Biochemist: The target is a Thermus HTH HARE-type domain-containing protein, possibly just one domain of it: MAFREWVVEILKEAGRPLHYREVGLKLKEKGHWREVQDPVKIARIRLSALARWHRSPVVALGKGVYALKEEADTSPAP
The starting antibody Fv is: VH: EVQLVQSGAEVKKPGSSVKVSCKASGGSISDYDVSWVRQAPGQGLEWMGAIFPFFNATNYAQKFQGRVTITADESTSTAYMELSSLRSEDTAVYYCARTGESPPALHYWGQGTLVTVSS VL: NFMLTQPHSVSESPGKTVTISCTRSSGSIGRNYVQWYQQRPGSAPTTVIYEYNKRPSGVPDRFSGSIDSSSNSASLTISGLKTEDEADYYCQSSDSSTKQSIFGGGTKLTVL

Computed backbone of the complex, before any changes:
């Protein structure tokens, strides 16, 4: 399961936007990053990159916080 | 210290393709954006697209969509940009640039590769 | 996509201060970081400002950046101008909706 799918699962389970620290620690807890030295730093880097991808499932809300696009795009007007 | 070394100048005919390489030494490209930026003679900088190699995730400038392909080989720390259906207006210096610790700022730039398209 | 508009050229005397503007045509300047690049003739660009107002290591503190939300613009300010500052300067930012990176048209700085 690729990083993108893991992040989507984590954000769905949380039901709210998460800071990259929370995502990195959750990835380590789930056993996906057993050999990663600094999961918080790697999560920061990779979430930022993922959010910049035009087909990204996540959006950056600022200040290191990320959400699923479906959650960020919940406004009924426009 | 990260250095980006690009492949040498090329002379191409209209309708052909060019593939420019960008090898990082002294560092990795896997967890960094690598952008391609070109500059026609006497003109400004024009962003063509970028790749984040770890995801193989690409974004292309709308102008180049369908003609540009950006790839990376993590094992050799090398990014590639291929531009097809070349025209005379594609004559430019092509730069690769990698982000540092504060994306999206492009902190490391290659030396540039002149591509000349002429019949 | 939006455009970033810069003056075509600016000039000023050594020791003086110059400001180069970068106006964003749509969307807020404050939603996406602005970078500034310096390009001397025959050379690749180098970063002089990132994230609106931060300097990379090795860039003198006479280079500074700012934004102004009322004019929807970013500015590069160079104080204590030196002849070595003579170069082209480009601003750059991103379009969040299309994930495009956009460069300004560039400004030729002449130091007289």
Where do they meet?

Structural biologist: On a helical surface and an adjoining loop. Numbering sequentially along each chain, heavy-chain Asp31 and Asp33 in CDR-H1 form salt bridges with target Arg46 and Arg52, respectively. CDR-H2 covers target Phe3, Arg46, Ala49 and Leu50 and reaches the loop at Trp53 and His54. CDR-H3 and CDR-L3 also meet target Arg52. All these structures and binding outcomes are computed, with no experiment behind them.

Biochemist: Is binding preserved in the heavy-chain T58I mutant?

Structural biologist: No, predicted binding is reduced. This CDR-H2 threonine hydrogen-bonds through its backbone to target Trp53 and His54. Isoleucine keeps those backbone groups, and the mutant cannot be placed reliably, so the contacts don't explain the loss.

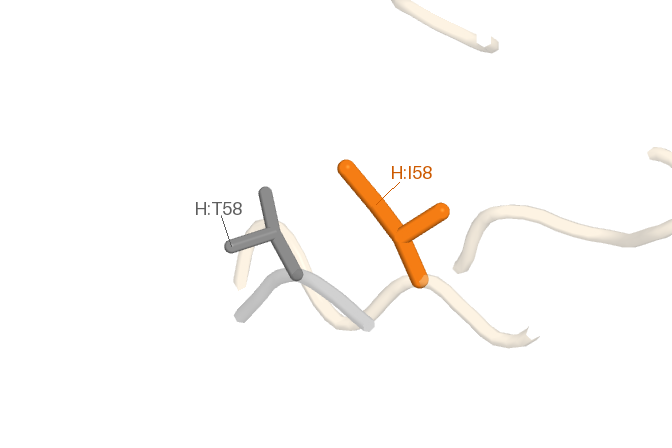
Heavy-chain T58I, old side chain gray and new orange, with no target residue (blue in close-ups) near enough to draw. Each close-up shows one of several predicted models, with close polar atoms joined by dashes; the text follows the consensus of the predictions, so the two can differ.

Biochemist: Does heavy-chain N59L hold the target more tightly?

Structural biologist: Seemingly not; its modelled grip loosens. Heavy-chain Asn59 hydrogen-bonds to the target backbone at Arg52 and His54 and to the His54 side chain, while resting against Trp53. The mutant's pose is uncertain, but a leucine side chain cannot make those bonds.

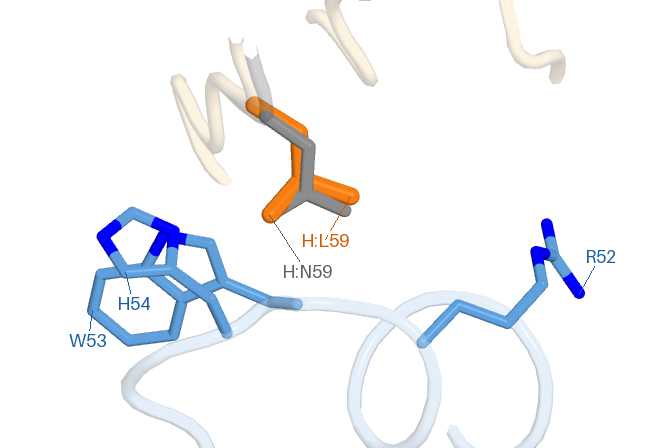
Heavy-chain N59L overlaid on the starting pose, with target Arg52, Trp53 and His54.

Biochemist: Heavy-chain N59Y: good idea or bad idea for binding?

Structural biologist: Bad idea; predicted binding drops. No dependable pose emerges. Tyrosine can hydrogen-bond, but its hydroxyl probably sits too far out to replace the compact amide against the target loop.

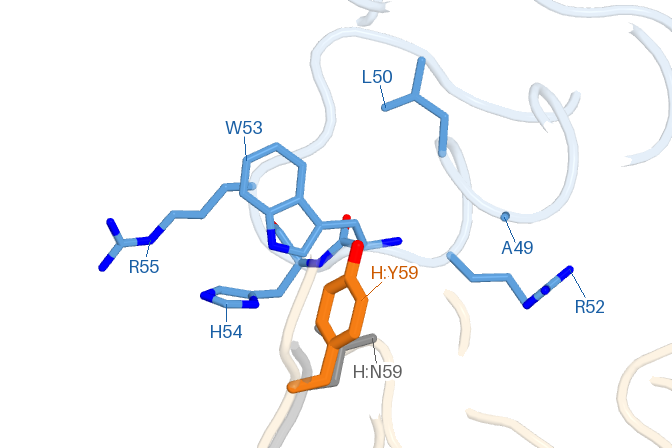
Heavy-chain N59Y overlaid on the starting pose, near target Arg52, Trp53 and His54.

Biochemist: Is heavy-chain P103R with light-chain N32H and Q100T an upgrade?

Structural biologist: No, a predicted downgrade. Heavy-chain Pro103 in CDR-H3 lies against target Arg52, while neither light-chain position has a steady contact. A new arginine could repel Arg52, but the geometry is unresolved and no single change can be blamed.

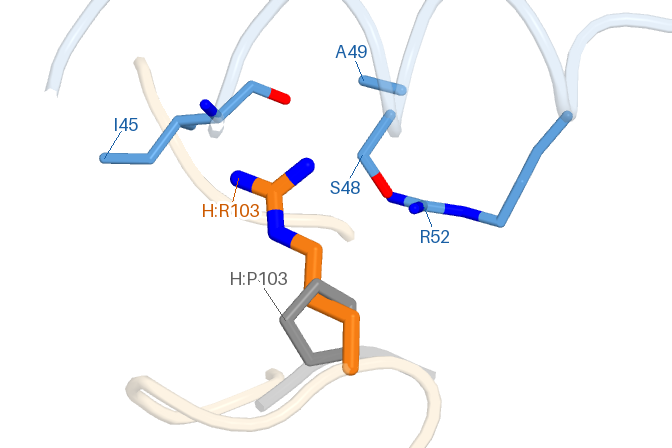
Heavy-chain P103R overlaid on the starting pose, with target Ile45, Ser48, Ala49 and Arg52.

Biochemist: Does binding survive heavy-chain F52W?

Structural biologist: It is predicted to weaken. This CDR-H2 phenylalanine sits against target Ala49, whose tiny side chain lets a ring approach the helix closely. The larger indole may not fit, though there is no trustworthy pose to confirm that.

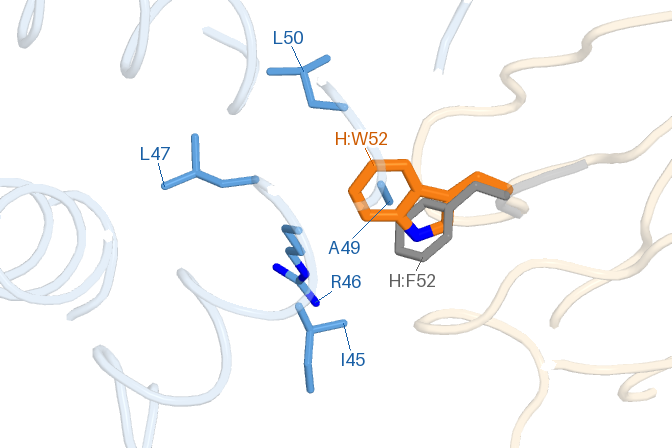
Heavy-chain F52W overlaid on the starting pose, near target Ile45, Arg46 and Ala49.

Biochemist: Does heavy-chain F54L tighten the hold?

Structural biologist: Apparently not; the computed hold slackens. Heavy-chain Phe54 leans on target Arg46, and the leucine's placement is unclear. Aromatic faces pair well with arginine's flat, charged end, which may be what leucine lacks.

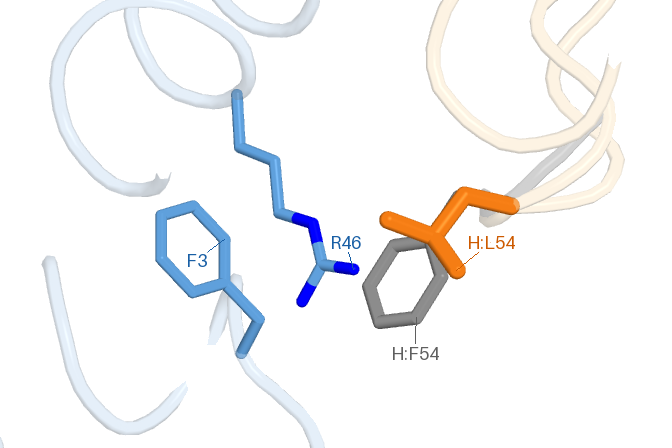
Heavy-chain F54L overlaid on the starting pose, with target Phe3 and Arg46.

Biochemist: Heavy-chain Y32S and D33E with light-chain K99N: good idea or bad?

Structural biologist: Good idea; predicted affinity rises, and this becomes the current lead. Heavy-chain Glu33 keeps the salt bridge to target Arg52 with a longer side chain, and position 32 has no steady contact either way. In CDR-L3, light-chain Lys99 touches target Arg52 and His54 and hydrogen-bonds to the Ala51 backbone; the asparagine touches Arg52 and bonds to that residue's backbone instead.

Elsewhere, heavy-chain Glu101 meets target Lys41, light-chain Glu51 bridges to target Arg44, and heavy-chain Pro103 shifts from target Arg52 to Ser48. Heavy-chain Asn59 loses its bonds to target His54. Wider coverage of the helix may explain the gain, but the credit belongs to the changes as a group.

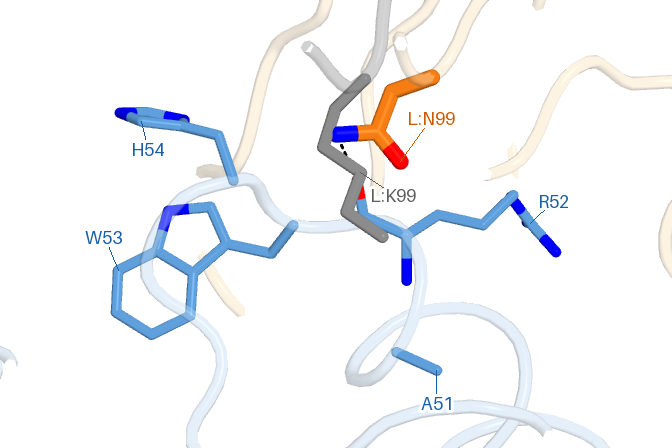
Light-chain K99N with target Ala51, Arg52, Trp53 and His54.

Biochemist: Is adding heavy-chain G100R an upgrade?

Structural biologist: No, a large predicted downgrade. This CDR-H3 glycine only grazes target Ile45, and the mutant finds no convincing pose. Arginine may crowd the loop or disturb a shape that needs glycine, and it adds positive charge near a basic surface.

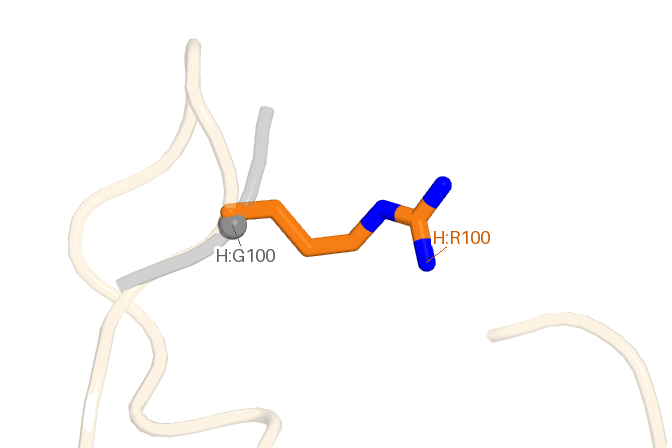
Heavy-chain G100R overlaid on the lead's pose, with no target residue near enough to draw.

Biochemist: Is binding preserved with light-chain R31P?

Structural biologist: No, it is expected to fall. This CDR-L1 arginine merely brushes target Leu61, which hardly explains the loss. Proline might distort the antibody loop, but the mutant's placement is uncertain.

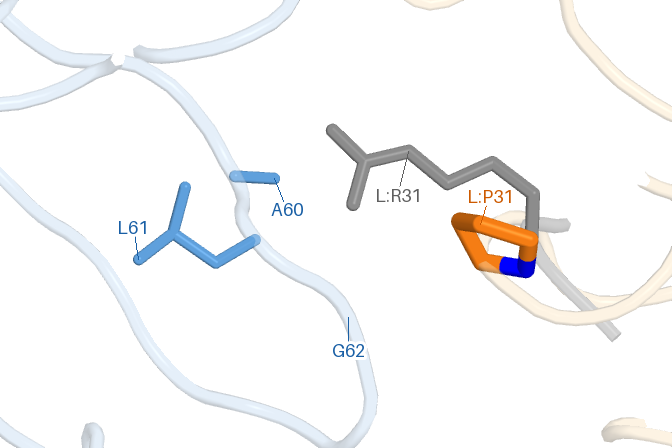
Light-chain R31P with target Ala60, Leu61 and Gly62.

Biochemist: Does heavy-chain F55L hold on more tightly?

Structural biologist: Seemingly yes, by the prediction, and it joins the current lead. The CDR-H2 phenylalanine contacts target Phe3, Arg46 and Leu50, whereas leucine keeps only Leu50. Around it, heavy-chain Asp31 gains target Ile42, heavy-chain Phe54 gains target Ala49, and heavy-chain Asn59 recovers its bond to the target His54 backbone. Heavy-chain Phe52 loses target Ile45 and Arg46, and the light-chain bridge to target Arg44 goes. A smaller hydrophobic residue perhaps lets its neighbours settle better.

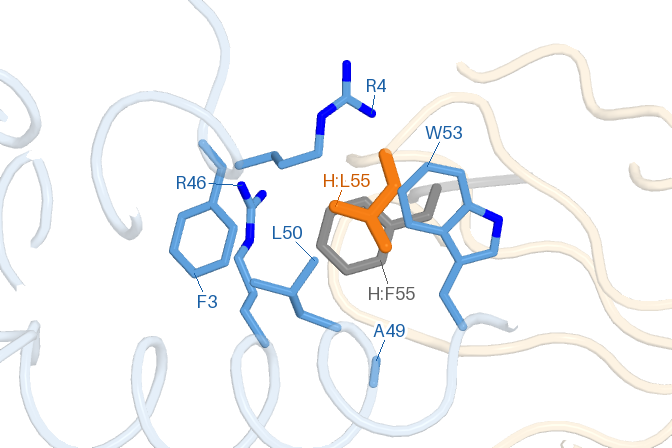
Heavy-chain F55L near target Phe3, Arg46, Ala49 and Leu50.

Biochemist: Heavy-chain F52W and E101R with light-chain N99F: a good move or a bad one?

Structural biologist: A bad one; predicted binding drops sharply, with no reliable pose. In the lead, heavy-chain Glu101 forms a salt bridge with target Lys41, touches Ile45 and bonds through its backbone to Arg44, so reversing its charge plausibly causes repulsion. But the mutant also enlarges heavy-chain Phe52 against target Ala49 and Trp53, and removes the light-chain Asn99 amide that bonds to the target Arg52 backbone. Any of these could contribute.

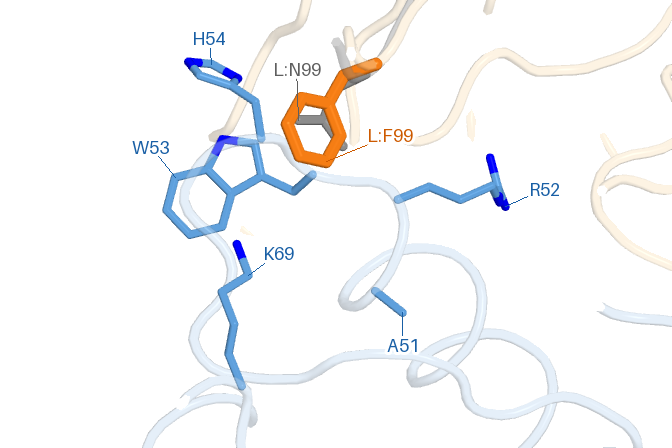
Light-chain N99F near target Arg52, Trp53 and His54.

Biochemist: Is heavy-chain P104T an upgrade?

Structural biologist: No, a computed downgrade. This CDR-H3 proline rests on target Arg52, while threonine only skims Ser48 and Arg52. Heavy-chain Pro103 gains contacts with target Arg44 and Arg52, and the light-chain bridge to Arg44 returns, but heavy-chain packing is lost at target Lys41, Ile42 and Ile45. Proline's rigidity may help position the loop.

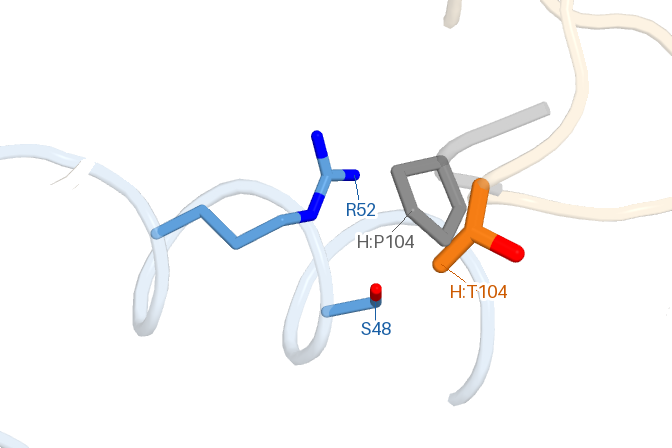
Heavy-chain P104T with target Ser48 and Arg52.

Biochemist: Is binding preserved with heavy-chain F52M, E101D and P104W together?

Structural biologist: No, predicted binding is greatly reduced. Methionine keeps the phenylalanine's contacts with target Ala49 and Trp53. Aspartate keeps the bridge to target Lys41 but loses the glutamate's Ile45 contact and backbone bond to Arg44. Tryptophan touches target Ser48 as well as Arg52.

Heavy-chain Pro103 gains a backbone bond to target Arg52, and light-chain Glu51 bridges to target Arg44, but light-chain Lys54 brings a like charge near that arginine. That repulsion and the shorter acid may hurt, though the contacts don't fully explain so large a loss.

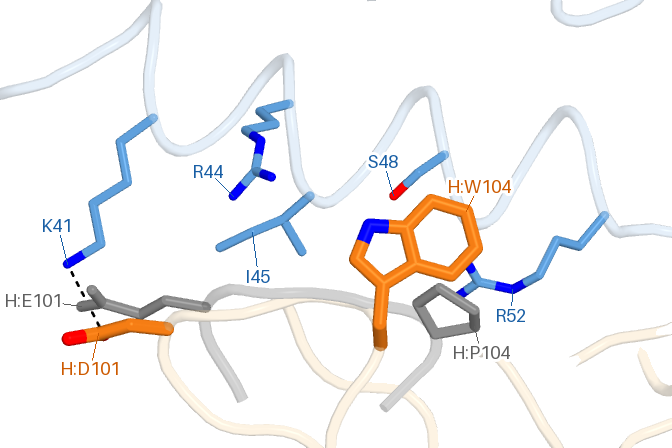
Heavy-chain E101D and P104W with target Lys41, Arg44, Ile45, Ser48 and Arg52.

Biochemist: Does heavy-chain E33W grip the target more tightly?

Structural biologist: Seemingly yes; the modelled grip tightens, and the change enters the current lead. The salt bridge to target Arg52 gives way to tryptophan packing against Ala49 and Arg52. A broad ring can cover both the alanine and the arginine, which may be worth more than an ion pair competing with water.

Nearby, heavy-chain Phe52 trades target Trp53 for Ile45, heavy-chain Leu55 replaces its neighbour Phe54 on target Ala49, and heavy-chain Asp31 leaves target Ile42.

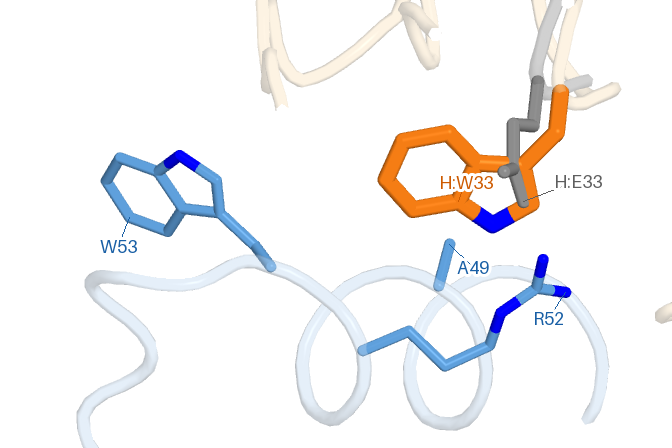
Heavy-chain E33W with target Ala49, Arg52 and Trp53.

Biochemist: Light-chain N99W: good idea or bad?

Structural biologist: Bad idea; expected binding drops. In the current lead the asparagine touches only target His54, and tryptophan touches both His54 and Arg52. The added contact doesn't account for the result; perhaps the bulk is awkward here.

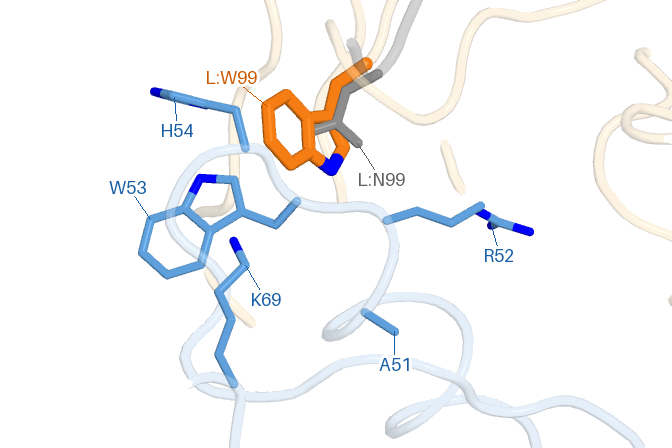
Light-chain N99W near target Arg52, Trp53 and His54.

Biochemist: Is heavy-chain N59Y an upgrade in this background?

Structural biologist: No, a steep predicted downgrade. Here the asparagine again bonds to the target backbone at Arg52 and His54 and to the His54 side chain, and lies against Trp53. The mutant has no settled pose. As with leucine, losing that closely fitted amide is the likely cost.

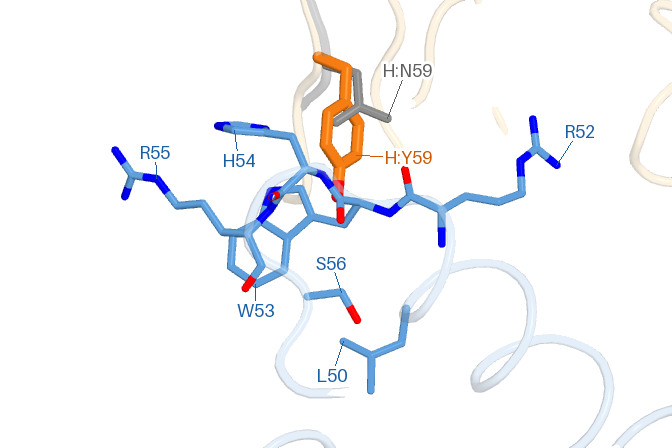
Heavy-chain N59Y overlaid on the lead's pose, near target Arg52, Trp53 and His54.

Biochemist: Is binding preserved with heavy-chain W33E, F52E and E101D?

Structural biologist: No, it is predicted to be far weaker, and the complex is poorly defined. Heavy-chain Trp33 and Phe52 together cover target Ile45, Ala49 and Arg52, so acids there would probably put charge against a nonpolar patch. Heavy-chain Glu101 only lightly touches target Lys41 and Arg44 in this lead, but its share of the loss cannot be separated.

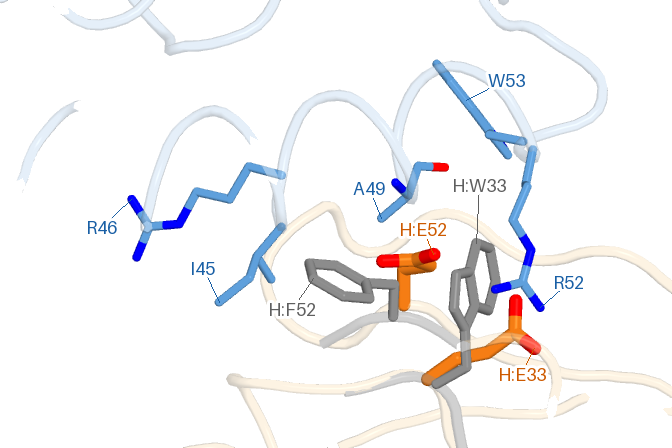
Heavy-chain F52E and W33E overlaid on the lead's pose, near target Ile45, Ala49 and Arg52.

Biochemist: Which design ranks best overall?

Structural biologist: The one carrying heavy-chain Y32S, D33W and F55L with light-chain K99N. Its predicted binding is far better than the start's, and its interface is modelled with confidence: VH: EVQLVQSGAEVKKPGSSVKVSCKASGGSISDSWVSWVRQAPGQGLEWMGAIFPFLNATNYAQKFQGRVTITADESTSTAYMELSSLRSEDTAVYYCARTGESPPALHYWGQGTLVTVSS VL: NFMLTQPHSVSESPGKTVTISCTRSSGSIGRNYVQWYQQRPGSAPTTVIYEYNKRPSGVPDRFSGSIDSSSNSASLTISGLKTEDEADYYCQSSDSSTNQSIFGGGTKLTVL

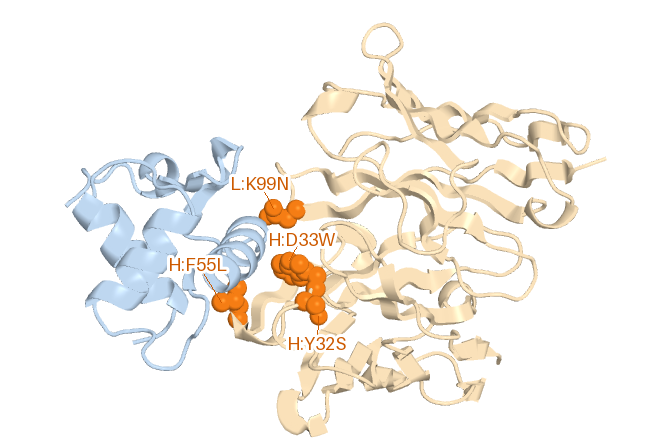
The whole final complex, target pale blue and binder pale orange, with side chains that differ from the start as orange spheres.

Biochemist: So what does this target want from a binder?

Structural biologist: The predictions favor hydrophobic cover over target Ile45, Ala49 and Leu50, with aromatic rings against the flanking arginines. On the heavy chain, that means tryptophan at 33 against target Arg52, phenylalanine at 54 against target Phe3 and Arg46, and phenylalanine at 52. Size matters by position: tryptophan does worse than phenylalanine at heavy-chain 52, and leucine beats phenylalanine at 55 but not at 54. Heavy-chain Asp31 supplies a salt bridge to target Arg46, though no mutant tests it.

At the target's Trp53 and His54 loop, they favor compact residues: heavy-chain Asn59 for its hydrogen bonds, Thr58 beside it, and asparagine over tryptophan at light-chain 99. In CDR-H3 they favor keeping heavy-chain Gly100 and Pro104 and, less certainly, Glu101 and Pro103.

They disfavor replacing the heavy-chain Asn59 amide, putting proline at light-chain 31, adding CDR-H3 arginines near this basic helix, and placing acids over its nonpolar patch, although those last two lessons rest largely on combined changes.